# Nanobody edits against an Agrobacterium DUF982 protein

The nanobody covered a surface of the Agrobacterium DUF982 domain-containing protein where helices met a neighbouring strand and loops. Exposed hydrophobic side chains lay there among polar and charged ones. All structures and binding effects described here were computed, and none was measured.

Target sequence: MSGPSARWSAPVEFNFPSNGSYEVGGPFEALVHMTEQWPAVQGPNFVRARSACRAALAGHKSVDDARTAFEAAVAEARHRH

Starting nanobody: EVQLVESGGGLVQAGGSLRLSCAASGFTFSDSAMGWYRQAPGKQRVVVASITSGGSTGYANSVKGRFTISRDNAKNTVYLQMNSLKPEDTAVYYCARLEFTGDGNYASWGQGTQVTVSS

The predicted pose of the binder on its target:
Amino acid sequence: MSGPSARWSAPVEFNFPSNGSYEVGGPFEALVHMTEQWPAVQGPNFVRARSACRAALAGHKSVDDARTAFEAAVAEARHRH
Amino acid sequence: EVQLVESGGGLVQAGGSLRLSCAASGFTFSDSAMGWYRQAPGKQRVVVASITSGGSTGYANSVKGRFTISRDNAKNTVYLQMNSLKPEDTAVYYCARLEFTGDGNYASWGQGTQVTVSS
Repeated sequence: MSGPSARWSAPVEFNFPSNGSYEVGGPFEALVHMTEQWPAVQGPNFVRARSACRAALAGHKSVDDARTAFEAAVAEARHRH
Repeated sequence: EVQLVESGGGLVQAGGSLRLSCAASGFTFSDSAMGWYRQAPGKQRVVVASITSGGSTGYANSVKGRFTISRDNAKNTVYLQMNSLKPEDTAVYYCARLEFTGDGNYASWGQGTQVTVSS
């Protein structure tokens, strides 16, 4: 349940208009997207999601908790326009 | 020191193919995840494809079925096979070494290689 190949039971799907659409299936892929392509203003949910996904890869947090945190960061990014 | 050297870019007509290579050194390649990102003029650098140390892949929806990421651990090289190229694929393509378990920078970047797809 940990490591780069850990998968969520269902992917998180999202679309940022300037960046296209994605299906993200686990905390590794979430961090891949969070490396460069996030909206310029990063909110508290982005910070929490990055931390949660890193912790899930290290085996210190559940992949489900990381999924929930990532969903919140996606919602936050959409609300910031 | 981490070095990533991309090659294989160029000018190609729509519908064509290119294969990008990224030669890596300065780290244990077989333990690292790798990615290809691209940056079109005036836009953010975005992920195109990723590959874990164990070989699991992920793709942007816009390239699924057309692009394939692969790695050769014996040659310390990651590849991006790009088929059915479209003008919207025009960008500088960057190889990245991805490390998310440490405290430092998440990514190390190459210099990039230009891909231009003419309509």

Numbering runs sequentially along each chain, without an antibody scheme, and residues belong to the nanobody unless marked as the target's. Each design was compared with the reference, the best design up to that point, initially the starting nanobody.

## 1. Position 50

With glutamine in place of Ser50 in CDR2, the nanobody was predicted to bind far more weakly. The small serine had rested against target Val32, on a helix. No reliable complex emerged for glutamine, whose longer side chain may not have fitted.

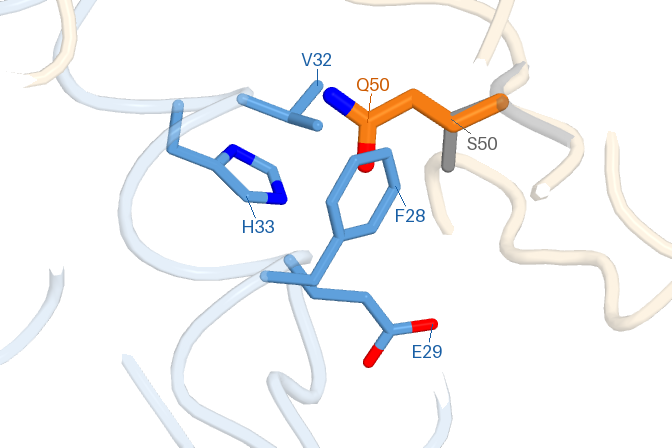
Glutamine (orange) in place of Ser50 (gray), overlaid on the reference pose near target Phe28 and Val32 (blue). The close-ups each come from a single predicted structure, whose polar contacts are dashed; only those that persist from model to model count as bonds in the text.

## 2. Position 52

Serine in place of Thr52 in CDR2 left predicted binding about the same, and the edit was not kept. Both residues lay against target Pro4 and Phe28, suggesting that threonine's methyl group was dispensable. New contacts from Asp103 and Asn105 brought no evident advantage.

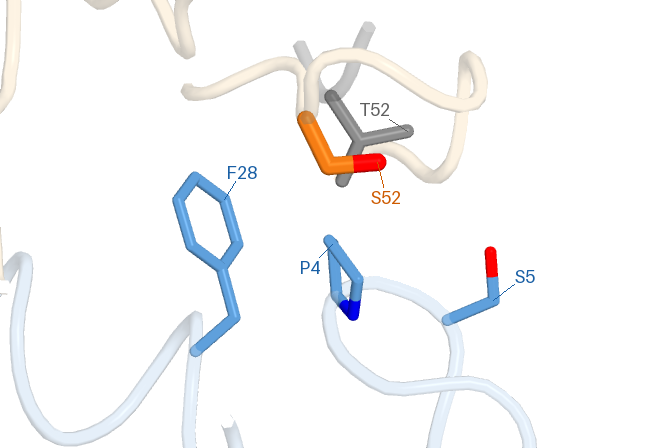
Serine in place of Thr52, with target Pro4, Ser5 and Phe28.

## 3. Position 52

The design with glycine in place of Thr52 was predicted to bind far more weakly. It could not be placed confidently on the target. Since serine had sufficed, glycine probably left too little against target Pro4 and Phe28, or made CDR2 too flexible.

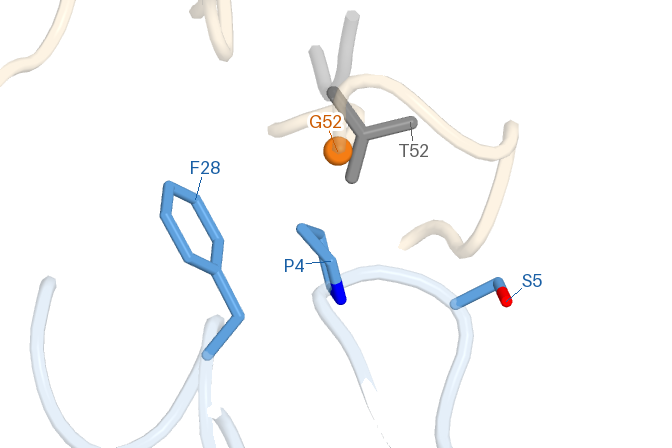
Glycine in place of Thr52, with target Pro4, Ser5 and Phe28.

## 4. Positions 57 and 98

Alanine in place of Thr57 in CDR2 and valine in place of Leu98 in CDR3 gave much weaker predicted binding. Thr57 had only grazed target Glu29, and Leu98 target Phe28 and Val32. Such light contacts did not explain the loss, the new pose was uncertain, and neither edit was tested alone.

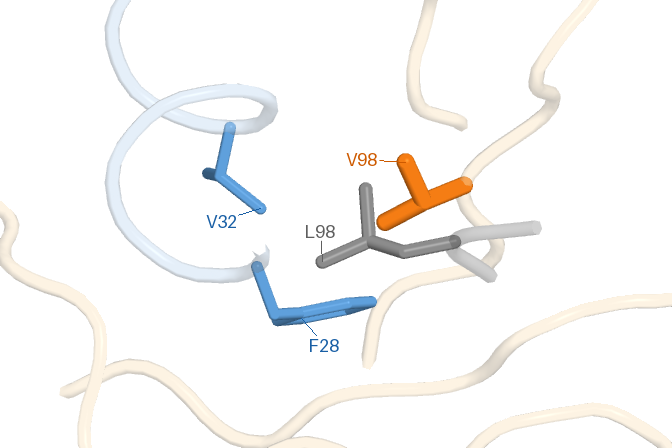
Valine in place of Leu98, with target Phe28 and Val32.

## 5. Positions 106 and 107

With phenylalanine in place of Tyr106 and tyrosine in place of Ala107, both in CDR3, the nanobody was predicted to bind about as tightly as before. Tyr106 had lain against target Arg50 and Arg54, hydrogen bonding to the latter, whereas phenylalanine met target Thr35. Ala107 had brushed that threonine, but Tyr107 found no lasting partner.

The framework also lost polar contacts, including the salt bridge from Arg45 to target Glu36, at no apparent net cost. Neither edit was kept.

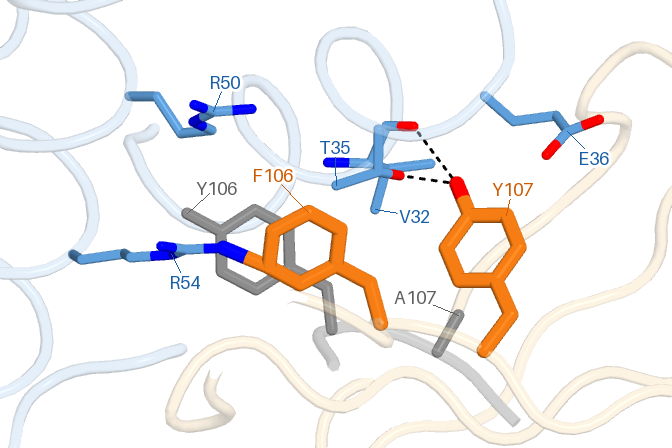
Phenylalanine in place of Tyr106 and tyrosine in place of Ala107, with target Thr35, Glu36, Arg50 and Arg54.

## 6. Positions 52 and 56

A design carrying tyrosine in place of Thr52 and lysine in place of Ser56, both in CDR2, was predicted to bind more weakly. Thr52 had sat against target Pro4 and Phe28, while Ser56 scarcely reached target Ser5. The bulky ring may have crowded this spot, but no dependable pose emerged, and the lysine could also have been responsible.

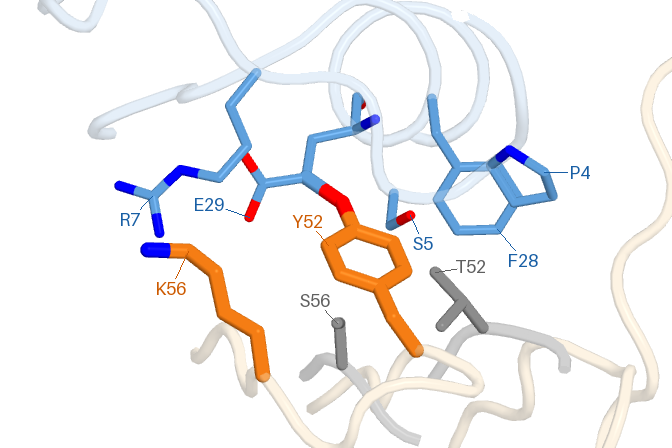
Tyrosine in place of Thr52 and lysine in place of Ser56, with target Pro4, Ser5 and Phe28.

## 7. Position 100

Asparagine in place of Phe100 in CDR3 weakened predicted binding greatly. The phenyl ring had nestled among target Phe28, Leu31, Val32 and Leu57, while its backbone hydrogen bonded to target Arg54. The new binding geometry was unresolved, but a small polar amide would be expected to cover this hydrophobic patch poorly.

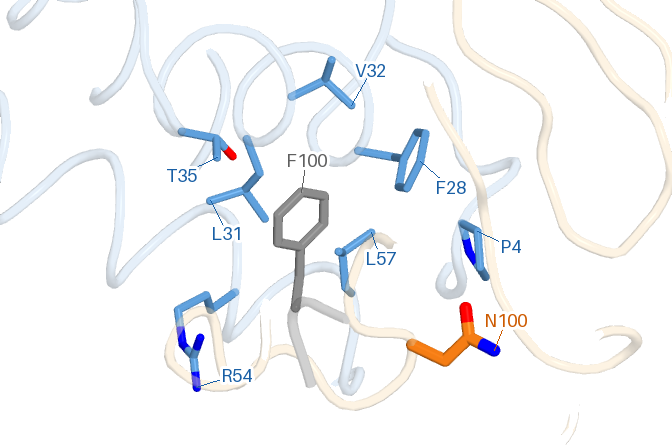
Asparagine in place of Phe100, overlaid on the reference pose near target Phe28, Leu31, Val32 and Leu57.

## 8. Position 106

Phenylalanine in place of Tyr106, now alone, left predicted binding essentially unchanged and was not kept. Without its hydroxyl, the ring lost the hydrogen bond to target Arg54 and held no steady contact. The tyrosine's interactions therefore seemed to contribute little overall.

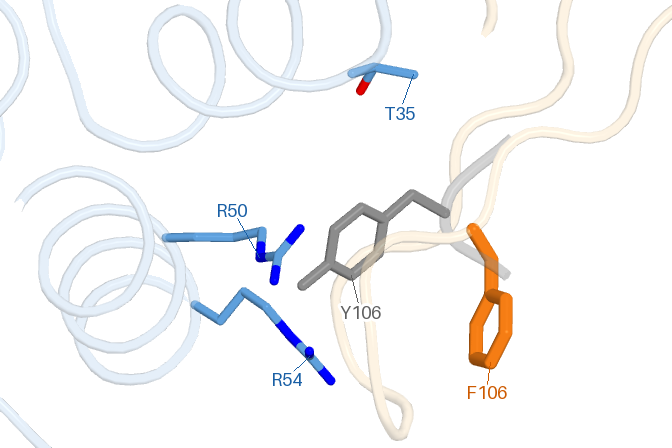
Phenylalanine in place of Tyr106, with target Thr35, Arg50 and Arg54.

## 9. Position 100

With tryptophan in place of Phe100, the nanobody was predicted to bind far more weakly. No trustworthy pose was found. Aromatic character alone was apparently insufficient: the patch around target Leu31 and Leu57 may have accommodated a phenyl ring but not the larger indole.

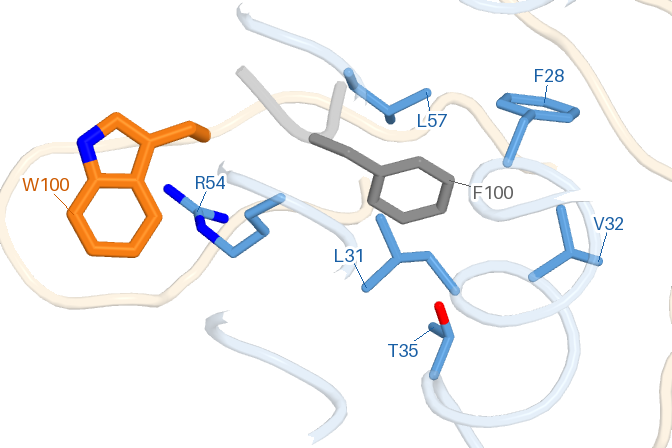
Tryptophan in place of Phe100, overlaid on the reference pose near target Phe28, Leu31, Val32 and Leu57.

## 10. Position 58

The design with histidine in place of Gly58 in CDR2 was predicted to bind more tightly and became the reference. Glycine had hardly reached target Glu29. Histidine packed against that residue and hydrogen bonded to target His33. Its polar ring probably helped by filling unused space beside the helix while supplying a bonding partner.

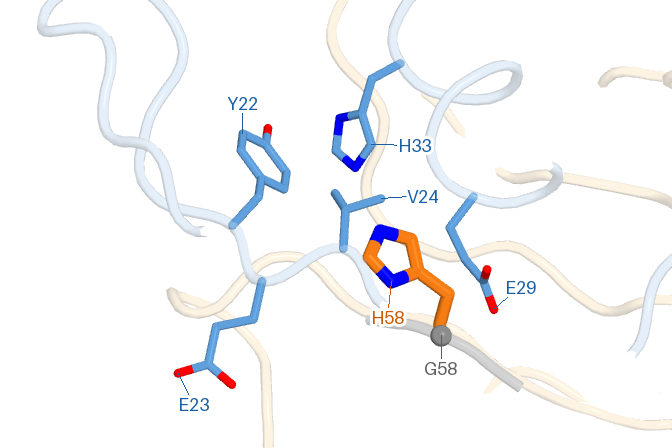
Histidine in place of Gly58, with target Tyr22, Glu29 and His33.

## 11. Positions 101 and 102

Isoleucine in place of Thr101 and arginine in place of Gly102, both in CDR3, gave far weaker predicted binding. Thr101 had skimmed target Arg54, to which the Gly102 backbone hydrogen bonded. Repulsion between the arginines was plausible, although the pose was uncertain and the two edits were not separated.

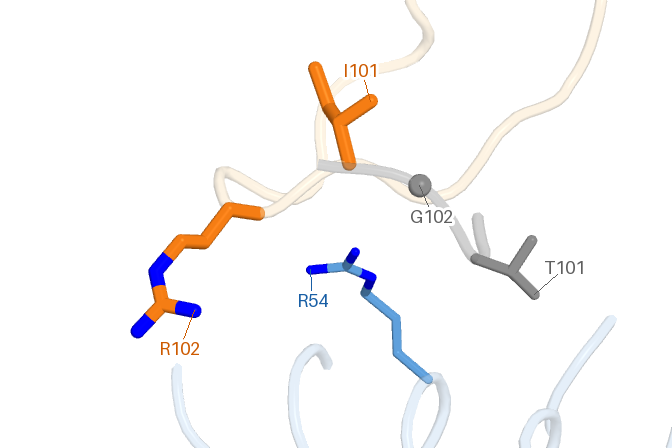
Isoleucine in place of Thr101 and arginine in place of Gly102, overlaid on the reference pose near target Arg54.

## 12. Positions 52 and 102

With serine in place of Thr52 and proline in place of Gly102, the nanobody was predicted to bind far more tightly. Both edits joined His58 in the reference. Serine retained contact with target Phe28 but not target Pro4, and proline traded glycine's backbone hydrogen bond for packing against target Arg54.

Elsewhere, Ser50 gained contact with target Phe28, His58 with target Tyr22, and Leu98 with target Val32, while framework Tyr37 and Gln44 lost hydrogen bonds. Proline restricts the backbone and may have steadied CDR3. Serine alone had been neutral on an earlier reference, but proline was never isolated, so the gain belonged to the pair.

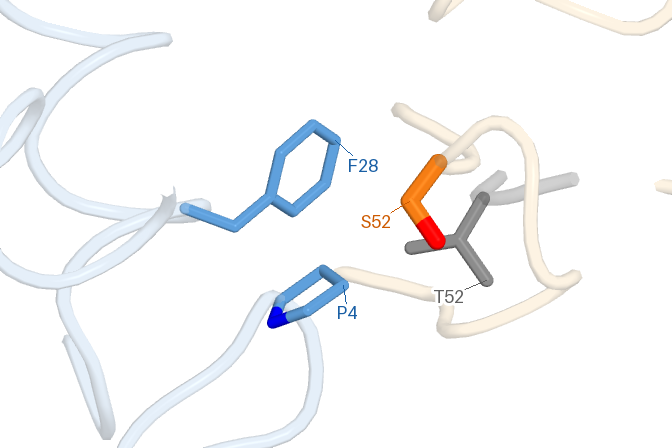
Serine in place of Thr52, with target Pro4 and Phe28.

## 13. Position 106

Lysine in place of Tyr106 gave tighter predicted binding and was carried into the reference. By now the tyrosine only brushed target Thr35 and Glu36, and lysine did likewise, so direct contacts did not explain the gain. Longer-range attraction to the glutamate may have helped. Elsewhere, Gln44 gained packing against target Ser18, and His58 a hydrogen bond to target Glu29.

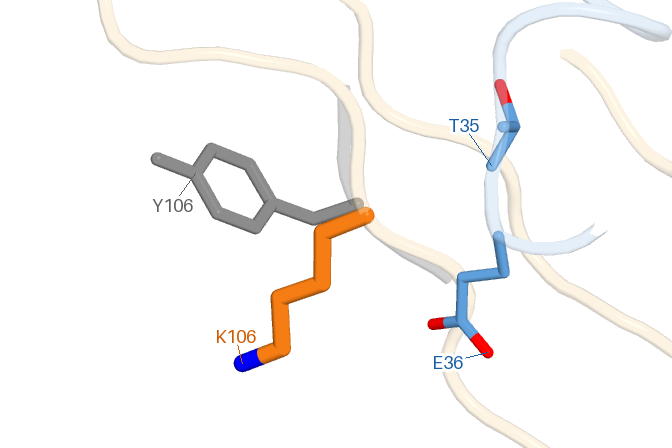
Lysine in place of Tyr106, with target Thr35 and Glu36.

## 14. Positions 33 and 100

A design with leucine in place of Ala33 in CDR1 and aspartate in place of Phe100 was predicted to bind far more weakly. Both original residues had contacted target Phe28, and the variant had no convincing pose. Burying a charge in the hydrophobic patch was probably costly, though crowding by leucine could have contributed.

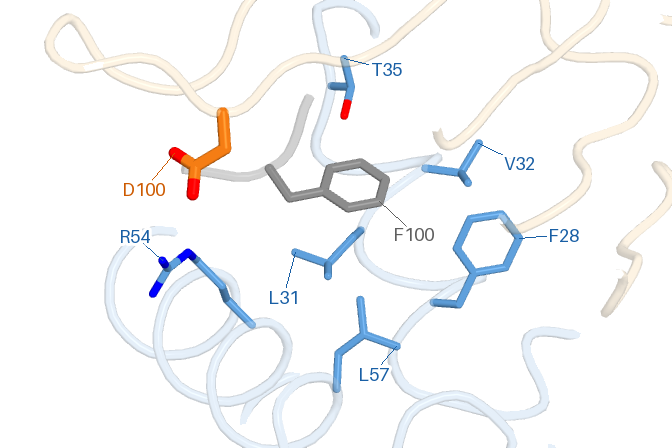
Aspartate in place of Phe100, overlaid on the reference pose near target Phe28, Leu31 and Leu57.

## 15. Position 50

Aspartate in place of Ser50 sharply weakened predicted binding. Serine had fitted against target Phe28 and Val32, whereas the variant could not be positioned reliably. Together with the glutamine result, this suggested limited room, here with the added cost of stripping water from a carboxylate.

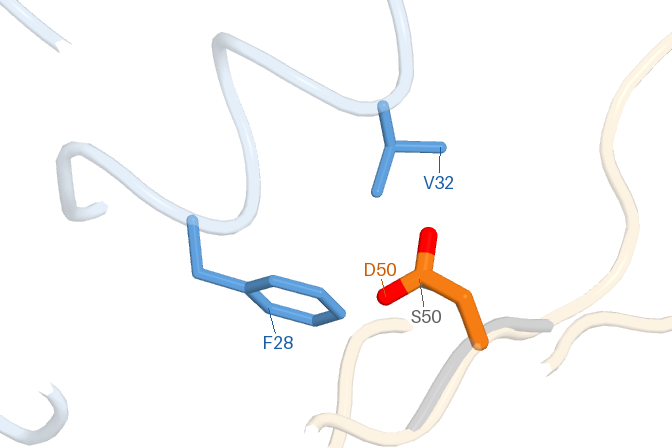
Aspartate in place of Ser50, overlaid on the reference pose near target Phe28 and Val32.

## 16. Positions 58 and 104

With glycine in place of His58 and glutamate in place of Gly104 in CDR3, the nanobody was predicted to bind far more weakly. Histidine had contacted target Tyr22 and Val24 and hydrogen bonded to target Glu29 and His33, while Gly104 had just reached target Arg50. Losing the ring probably hurt, consistent with design 10, but the pose was uncertain and glutamate's share was unknown.

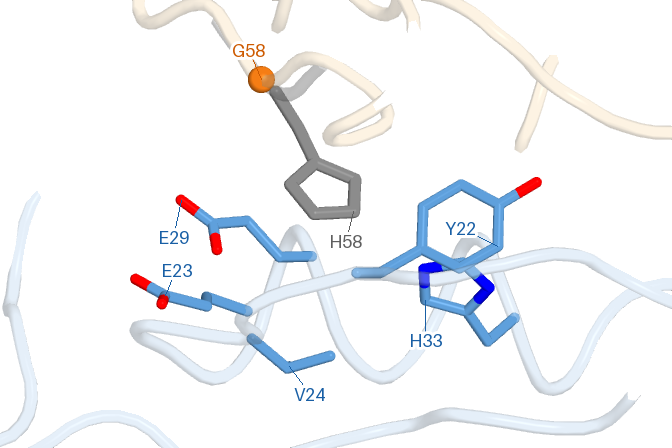
Glycine in place of His58, overlaid on the reference pose near target Tyr22, Val24, Glu29 and His33.

## What the predictions favored

Design 13 was the best overall, carrying Ser52, His58, Pro102 and Lys106. It was predicted to bind far more tightly than the starting nanobody, with a confidently modelled interface.

Final nanobody: EVQLVESGGGLVQAGGSLRLSCAASGFTFSDSAMGWYRQAPGKQRVVVASISSGGSTHYANSVKGRFTISRDNAKNTVYLQMNSLKPEDTAVYYCARLEFTPDGNKASWGQGTQVTVSS

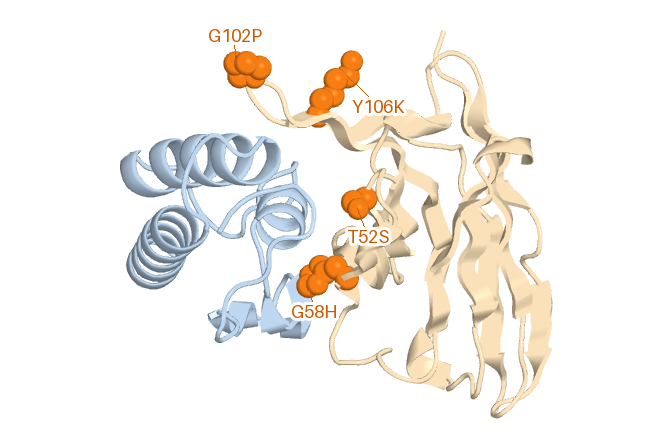
The final complex, with the target pale blue, the nanobody pale orange and the side chains that differ from the start as orange spheres.

The predictions favored a close fit over target Phe28, Leu31, Val32 and Leu57, with phenylalanine at nanobody position 100, a small serine at 50, and serine or threonine at 52. Around this patch, they favored histidine at 58 for packing and hydrogen bonds, proline at 102 paired with Ser52, and lysine at 106 near target Glu36. Framework Val47, Ala60 and Asn61 covered the target strand around its Tyr22, although their importance was untested.

The predictions argued against larger or charged side chains at 50, glycine at 52, and polar or oversized replacements at 100. Tyrosine at 52 and arginine at 102 were also suspect, but each was tried only alongside another edit.